The target is a DUF1320 domain-containing protein from Desulfosarcina ovata subsp. sediminis.

Target sequence: MAYCTLDDLLQKVSESDLIQLTDDDDIGSVDTDCTDRAIADAGSQIDAYCAGRYKVPLDPVPGIIRKFCVDIAVYNLFQRRRGAPDDRYRDYSNAATFLQNVASGKATLGEQPEPEAPEESTGQASIVGSRVKIFSPDLMERY

Starting minibinder sequence: SERLRKFKEVMERLLRKYRRMKERLRGPGIGHLERLIRKAERRAEDLDKYDDVSDEEFEELIREFRKDIKEIKRAVRRLEREQ

Computed backbone of the complex, before any changes:
């Protein structure tokens, strides 16, 4: 469902910063509905990039996807205010670039289950746009 | 516990703020605003039922109060627009 958690955000951003970014009501704590929304929105963006080549939602969640979910969610939280510092924008931009490369076939998420609804879920567009990554069992040749 | 006591103090301070704002407002929604503030005040009083809570329970208490505050803020803004 979610690709990352509030605890994952707290590994990247201090609790005091999350309070500043979310606590519109001046309660003095992180607004967890706000962080949940940012995480969900990041996941929807990730799904939109990945859906052409992978079954979404991704399960198991690749570690790189968890990282990008954090980076996107944190960036979106900063955008609720006066905008993100350069390092947060760079993290977001790197995540978006990688996800664009996943969508185009230039990057792979590694070991993911093959799509169960085979030829039509992603196949026709990815056959044309892919170099050799479509439904090929390259990932499975080692098994 | 200490965090529950501190949270109750936050709740009470915010609710006093909104009662002061209500005193300066007039209009057909004033009764609704009063009911919203009373609901949140009862929630603050009900914190005395708890001795200690898990982290998850504490977050839920905060979330419930935040919903109260959002409702109160919406009612205040509607009345301010009508002034």
């Amino acid at each position: 469902m979610a690709y990352c958690t509030l605890d994952d955000l707290l590994q990247k951003v201090s609790e005091s910063d999350l309070i500043q970014l979310t606590d519109d009501d001046d309660i003095g704590s992180v607004d967890t509905d706000c962080t949940d929304r940012a995480i969900a929105d990041a996941g929807s963006q990730i799904d939109a990039y990945c859906a052409g080549r992978y079954k979404v939602p991704l399960d198991p969640v690749p570690g790189i996807i968890r990282k990008f979910c954090v980076d996107i969610a944190v960036y979106n939280l900063f955008q609720r205010r006066r905008g993100a510092p350069d390092d947060r924008y760079r993290d977001y931009s790197n995540a978006a670039t990688f996800l664009q490369n996943v969508a185009s076939g230039k990057a792979t998420l590694g070991e993911q289950p093959e799509p169960e609804a085979p030829e039509e879920s992603t196949g026709q567009a990815s056959i044309v746009g892919s170099r050799v990554k479509i439904f090929s069992p390259d990932l499975m040749e080692r098994y | 516990s200490e965090r529950l006591r501190k949270f109750k103090e936050v709740m009470e301070r915010l609710l006093r703020k909104y009662r002061r704002m209500k005193e300066r407002l007039r209009g057909p929604g004033i009764g609704h605003l009063e009911r919203l503030i009373r609901k949140a005040e009862r929630r603050a009083e009900d914190l005395d039922k708890y001795d200690d809570v898990s982290d998850e329970e504490f977050e839920e208490l905060i979330r419930e109060f935040r919903k109260d505050i959002k409702e109160i803020k919406r009612a205040v803004r509607r009345l301010e627009r009508e002034q």

All structures and binding effects described here come from prediction rather than measurement.

Problem: With the starting design as the template, what follows from changing binder arginine 66 to glutamine?

Solution: The predicted effect is strongly negative. Arg66, on helix 3, forms salt bridges with target Asp23, Asp25 and Asp31, lies against Ile27 and hydrogen-bonds to Ser29. Gln66 touches target Ile27 and bonds to the Val30 backbone, but cannot form salt bridges. This acidic loop probably needs arginine's charge and branched hydrogen-bonding tip.

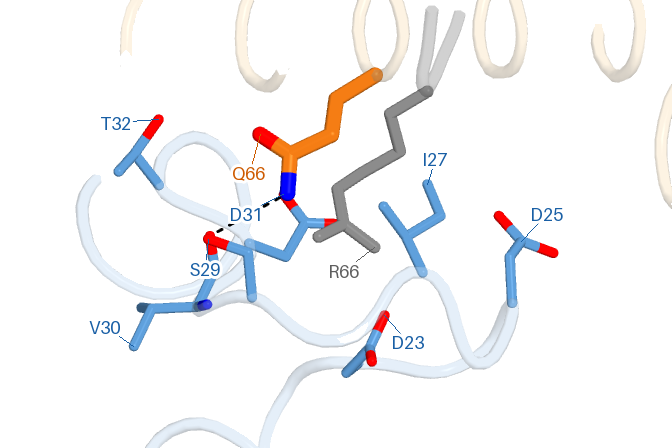
Arginine 66 to glutamine beside target Asp23, Asp25 and Asp31, with the old side chain gray, the new one orange and target residues blue. The close-ups each come from a single predicted structure, whose polar contacts are dashed; only those that persist from model to model count as bonds in the text.

Problem: How does binder isoleucine 62 to aspartate fare?

Solution: The calculation heavily disfavors it. Ile62, on helix 3, rests against target Ser29, whereas the variant cannot be placed reliably. Aspartate plausibly suffers from bringing negative charge to an already acidic loop.

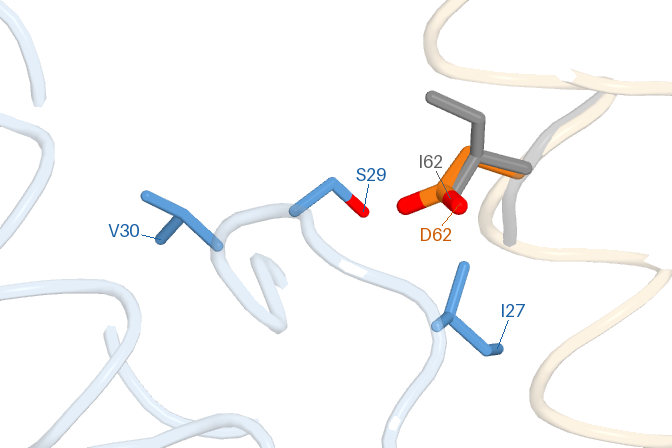
Isoleucine 62 to aspartate, overlaid on the template's pose near target Ile27, Ser29 and Val30.

Problem: What happens when binder leucine 14 to alanine accompanies glutamate 59 to arginine?

Solution: The modelled interaction gets much weaker. In the template, Leu14 on helix 1 contacts target Asp26 and Ile27, while Glu59 on helix 3 only grazes target Thr32. The variant's placement is uncertain. Lost nonpolar surface at position 14 may matter, but the substitutions cannot be judged separately.

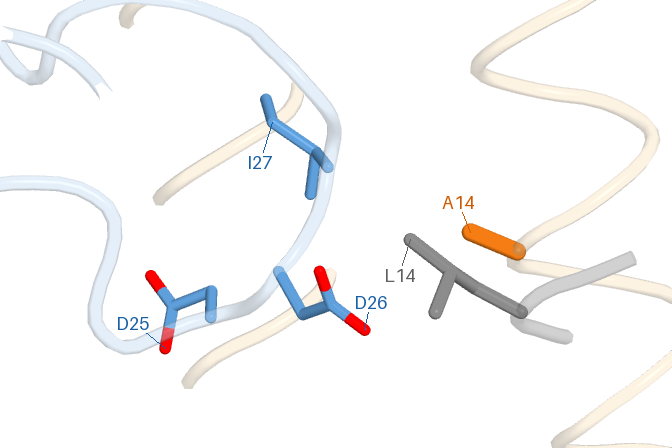
Leucine 14 to alanine beside target Asp25, Asp26 and Ile27.

Problem: What does binder lysine 73 to glutamine do?

Solution: It is predicted to be highly deleterious. Lys73, further along helix 3, bonds to the backbone of target Asp24 and pairs with Asp25. No dependable arrangement emerges with neutral glutamine, suggesting that the charge matters.

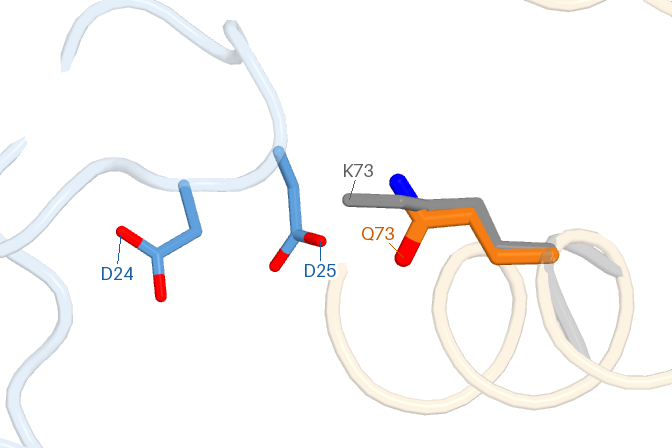
Lysine 73 to glutamine, overlaid on the template's pose near target Asp24 and Asp25.

Problem: How does the complex respond to binder arginine 66 to tryptophan?

Solution: Predicted binding falls sharply, and the binder's position becomes uncertain. Tryptophan offers a broad surface, but its bulky, uncharged rings probably cannot replace arginine among the target's aspartates.

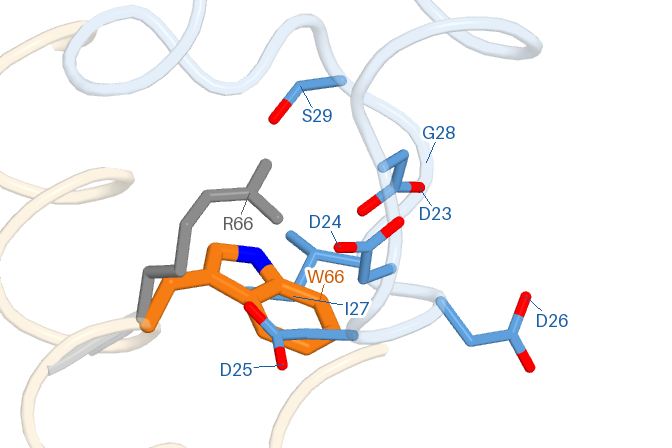
Arginine 66 to tryptophan, overlaid on the template's pose beside target Asp23 through Ser29.

Problem: What comes of binder leucine 14 to methionine together with lysine 73 to arginine?

Solution: The pair is strongly disfavored by the calculation. Methionine stays nonpolar and arginine stays positive, yet the model gives no trustworthy replacement for the old contacts with target Asp24 through Ile27. Shape may matter at either position.

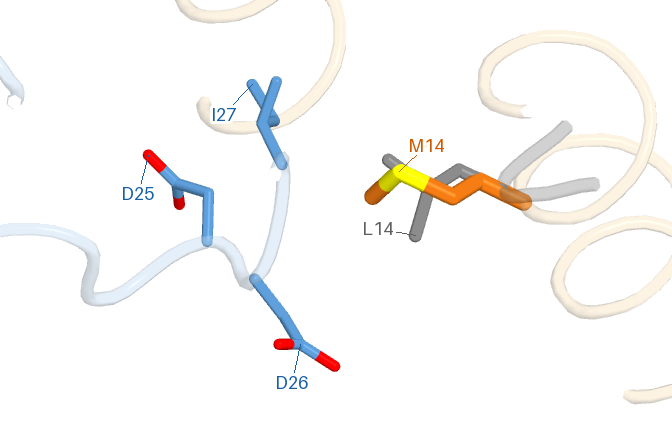
Leucine 14 to methionine beside target Asp25, Asp26 and Ile27.

Problem: What if binder arginine 66 to lysine is combined with lysine 70 to arginine?

Solution: The predicted effect is very negative, with no reliable docking. In the template, Lys70 joins Arg66 in pairing with target Asp25 and Asp31. The swap preserves total charge, so the placement of hydrogen-bond donors probably matters too.

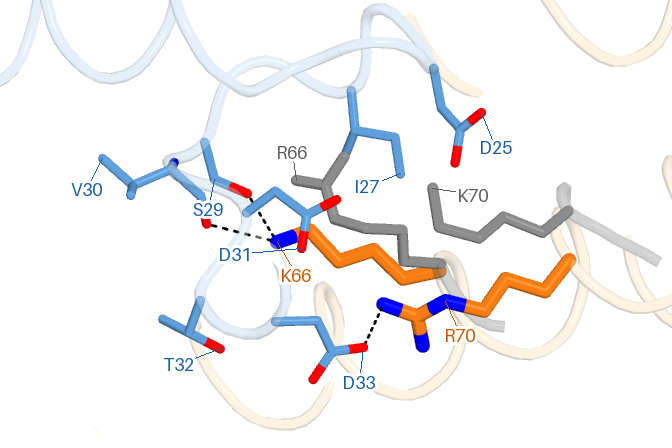
Arginine 66 to lysine and lysine 70 to arginine near target Asp25, Ile27 and Asp31.

Problem: Where does binder arginine 66 to tyrosine lead?

Solution: The modelled interaction weakens greatly, and the arrangement is again uncertain. Tyrosine's hydroxyl can donate a hydrogen bond, but seems a poor replacement for arginine's salt bridges to the target loop.

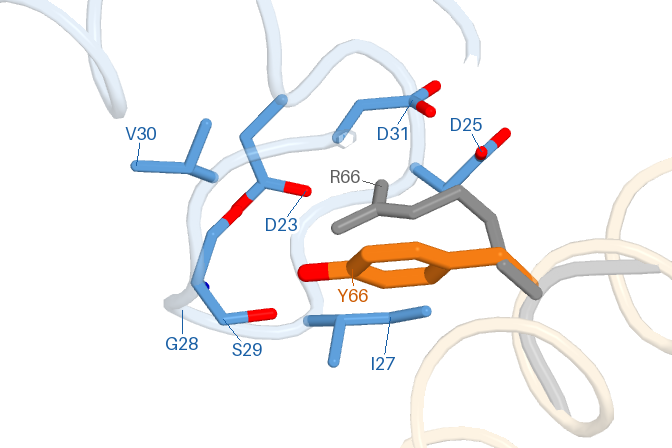
Arginine 66 to tyrosine, overlaid on the template's pose near target Asp23, Asp25 and Asp31.

Problem: What is the effect of binder phenylalanine 7 to tyrosine?

Solution: It is predicted to be deleterious. Both rings, on helix 1, make only marginal contact with target Ile27, so the contacts do not explain the difference.

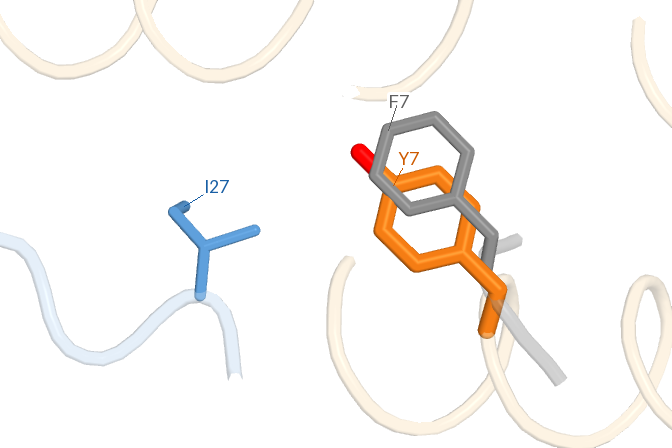
Phenylalanine 7 to tyrosine near target Ile27.

Problem: How does binder glutamate 59 to tyrosine compare with the template?

Solution: The calculation favors it, and the variant becomes the template. Glu59 only brushes target Thr32, and Tyr59 has no persistent target contact. Removing a negative charge near an acidic surface could help, but no direct contact accounts for the gain.

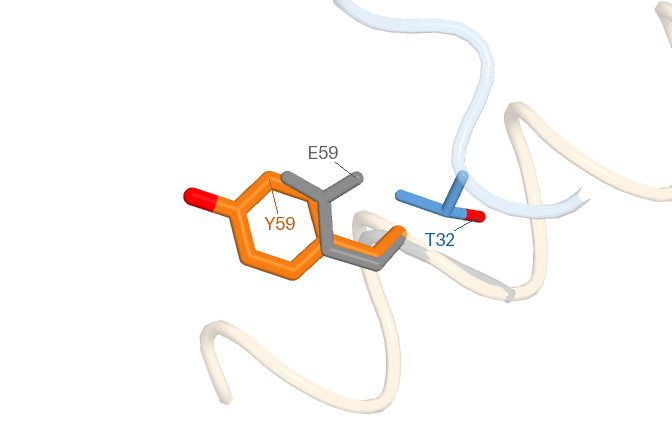
Glutamate 59 to tyrosine near target Thr32.

Problem: With Tyr59 in place, what does binder valine 10 to asparagine do?

Solution: The modelled interaction gets stronger, so Asn10 joins the template. Val10, on helix 1, leans against target Ile27, whereas asparagine hydrogen-bonds to that residue's backbone. Loops often leave backbone groups free for such an amide. Binder Tyr59 also settles against target Leu6 and Thr32. These gains apparently outweigh the loss of contacts from binder Leu14, Arg66 and Lys70 to target Asp26, Ser29 and Asp31, respectively.

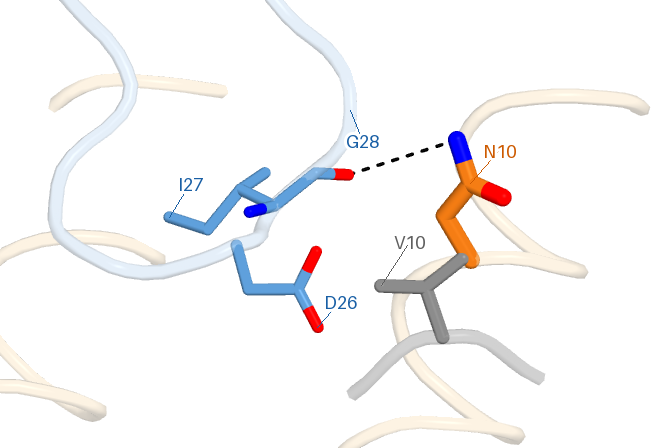
Valine 10 to asparagine beside target Asp26, Ile27 and Gly28.

Problem: What happens now on changing binder tyrosine 59 to glutamate?

Solution: The predicted effect is strongly negative. The ring's packing against target Leu6 and Thr32 disappears, and glutamate finds no lasting partner. Both tests of this exchange favor tyrosine, plausibly for its neutrality and, here, its nonpolar surface.

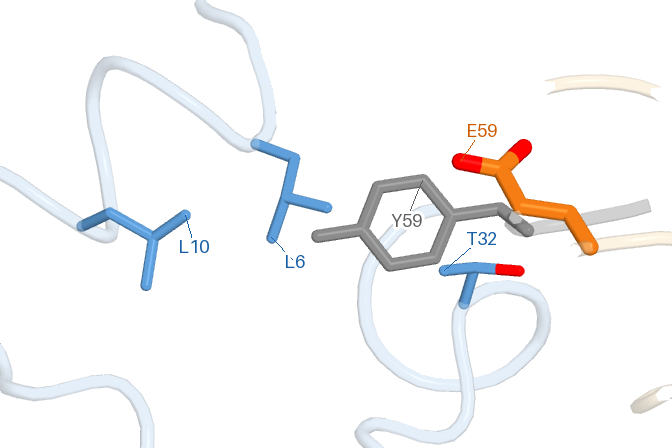
Tyrosine 59 to glutamate near target Leu6, Leu10 and Thr32.

Problem: How does binder isoleucine 69 to tyrosine fare alongside lysine 73 to arginine?

Solution: The combination is predicted to be very deleterious. Ile69, on helix 3, touches target Asp25, and Tyr69 reaches Ile27 as well. Arg73 keeps the salt bridge to target Asp25. The contacts explain neither the decline nor which substitution causes it.

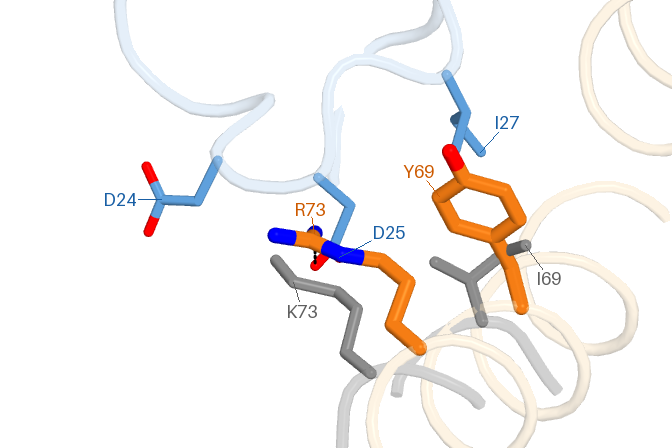
Isoleucine 69 to tyrosine and lysine 73 to arginine beside target Asp24, Asp25 and Ile27.

Problem: What follows from binder arginine 63 to histidine with lysine 73 to arginine?

Solution: The calculation strongly disfavors them. Arg63, on helix 3, hydrogen-bonds to target Thr32 and forms a salt bridge with Asp33. Shorter, mostly neutral histidine offers only a hydrogen bond to Asp33. Arg73 retains its salt bridge and adds a bond to the target Asp24 backbone. The loss at position 63 is a plausible cause, but Arg73 appears only in disfavored pairs and could share the blame.

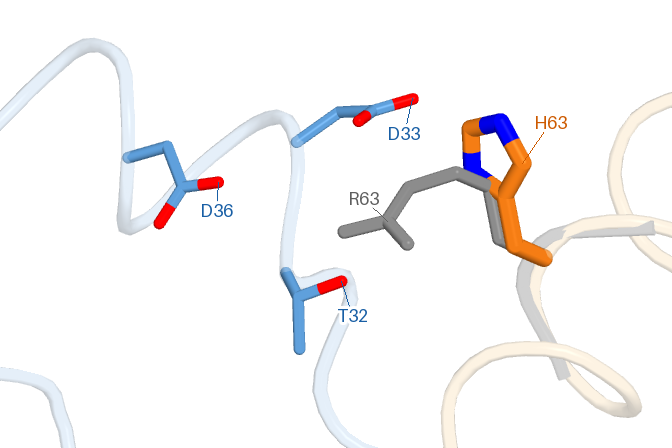
Arginine 63 to histidine near target Thr32, Asp33 and Asp36.

Problem: What results from binder glutamate 12 to proline plus phenylalanine 58 to leucine?

Solution: The predicted effect is positive, and both enter the template. Neither position, on helices 1 and 3 respectively, holds a target contact before or after. Elsewhere, binder Arg3 gains a salt bridge to target Glu15, and binder Arg63 gains one to target Asp36. Proline usually disturbs helices and leucine changes packing, so a shift in the binder's shape is conceivable. Neither substitution can be credited alone.

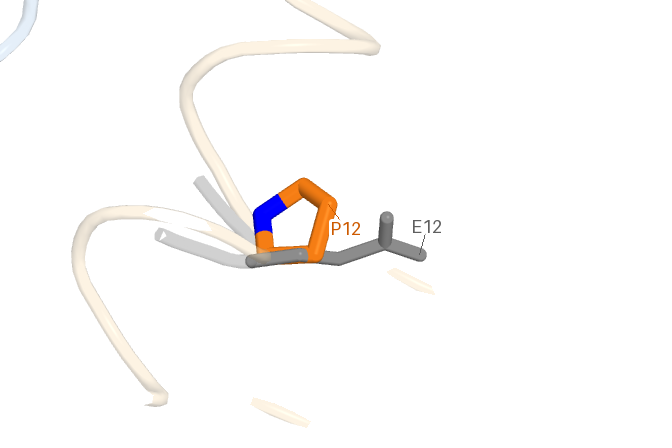
Glutamate 12 to proline, with no target residue close enough to draw.

Problem: On this template, what does binder phenylalanine 7 to leucine do?

Solution: The modelled interaction gets weaker. Phe7 now sits against target Ile27, which leucine hardly reaches. Binder Met11 gains contact with that residue, while binder Phe65 loses it. Since tyrosine is also disfavored, the fit may require phenylalanine's particular size and nonpolar ring.

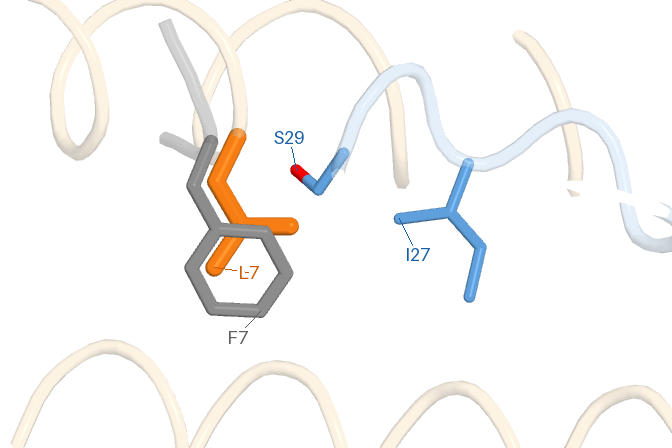
Phenylalanine 7 to leucine near target Ile27 and Ser29.

Problem: What if binder leucine 14 to glutamate is paired with arginine 66 to glutamine?

Solution: Together they are predicted to be severely deleterious, and the binder has no well-defined placement. Both original residues contact target Ile27, and Arg66 also engages the loop's aspartates and backbone. Gln66 alone is disfavored on the starting design, so any added cost from Glu14 is unknown.

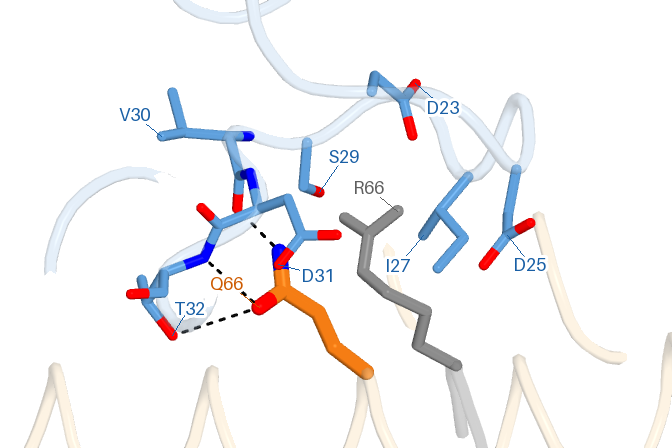
Arginine 66 to glutamine near target Asp23, Asp25, Ile27 and Asp31.

Problem: How does binder lysine 70 to arginine fare by itself?

Solution: It is predicted to be about neutral, and the template keeps lysine. Arginine preserves the packing and salt bridge with target Asp25 and also pairs with Asp31, without evident benefit. This tolerance points to Lys66 as the trouble in the earlier swap, although the templates differ.

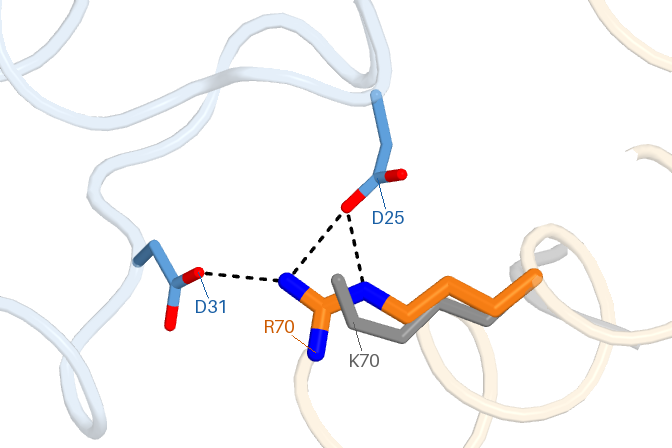
Lysine 70 to arginine beside target Asp25 and Asp31.

Problem: What is the consequence of binder isoleucine 69 to glycine?

Solution: The modelled interaction becomes far weaker. Ile69 contacts target Ile27 in this template, and glycine has no side chain to do so. Binder Lys73 also loses its bond to the target Asp24 backbone. Lost packing and a looser helix may both contribute.

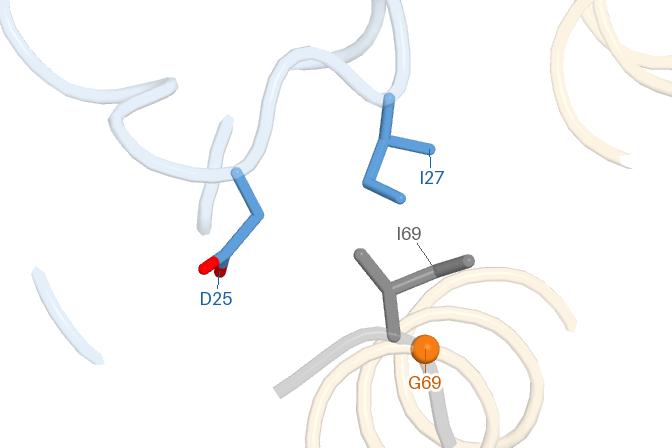
Isoleucine 69 to glycine near target Asp25 and Ile27.

The best design carries valine 10 to asparagine, glutamate 12 to proline, phenylalanine 58 to leucine and glutamate 59 to tyrosine. It is predicted to bind far better than the starting design, with a confidently modelled interface.

Final sequence: SERLRKFKENMPRLLRKYRRMKERLRGPGIGHLERLIRKAERRAEDLDKYDDVSDEELYELIREFRKDIKEIKRAVRRLEREQ

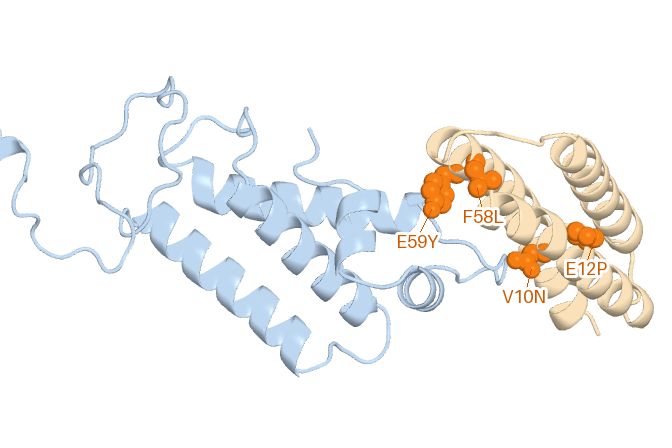
The final complex, with the target pale blue, the binder pale orange and side chains that differ from the start as orange spheres.

The predictions favor a binder that meets the target's acidic loop, Asp23 through Asp31, with positive charge while surrounding its Ile27 with nonpolar side chains. Binder Arg66 is central, and every variant replacing it fares much worse. The calculation prefers lysine at binder position 73 and accepts lysine or arginine at 70. Binder Arg63 and Arg3 extend the charge pairing to target Asp33, Asp36 and Glu15, while binder Arg13 and Lys17, neither varied here, engage target Asp26.

Binder Phe7, Leu14, Phe65 and Ile69 enclose target Ile27, and a small amide at binder position 10 suits its backbone. The models also favor nonpolar Ile62 against target Ser29 and aromatic Tyr59 against target Leu6 and Thr32. Binder Pro12 and Leu58 are supported only as a pair. The predictions argue against acidic residues at binder positions 59 and 62, removing the charge at 66 or 73, and trimming the side chains at 7 or 69.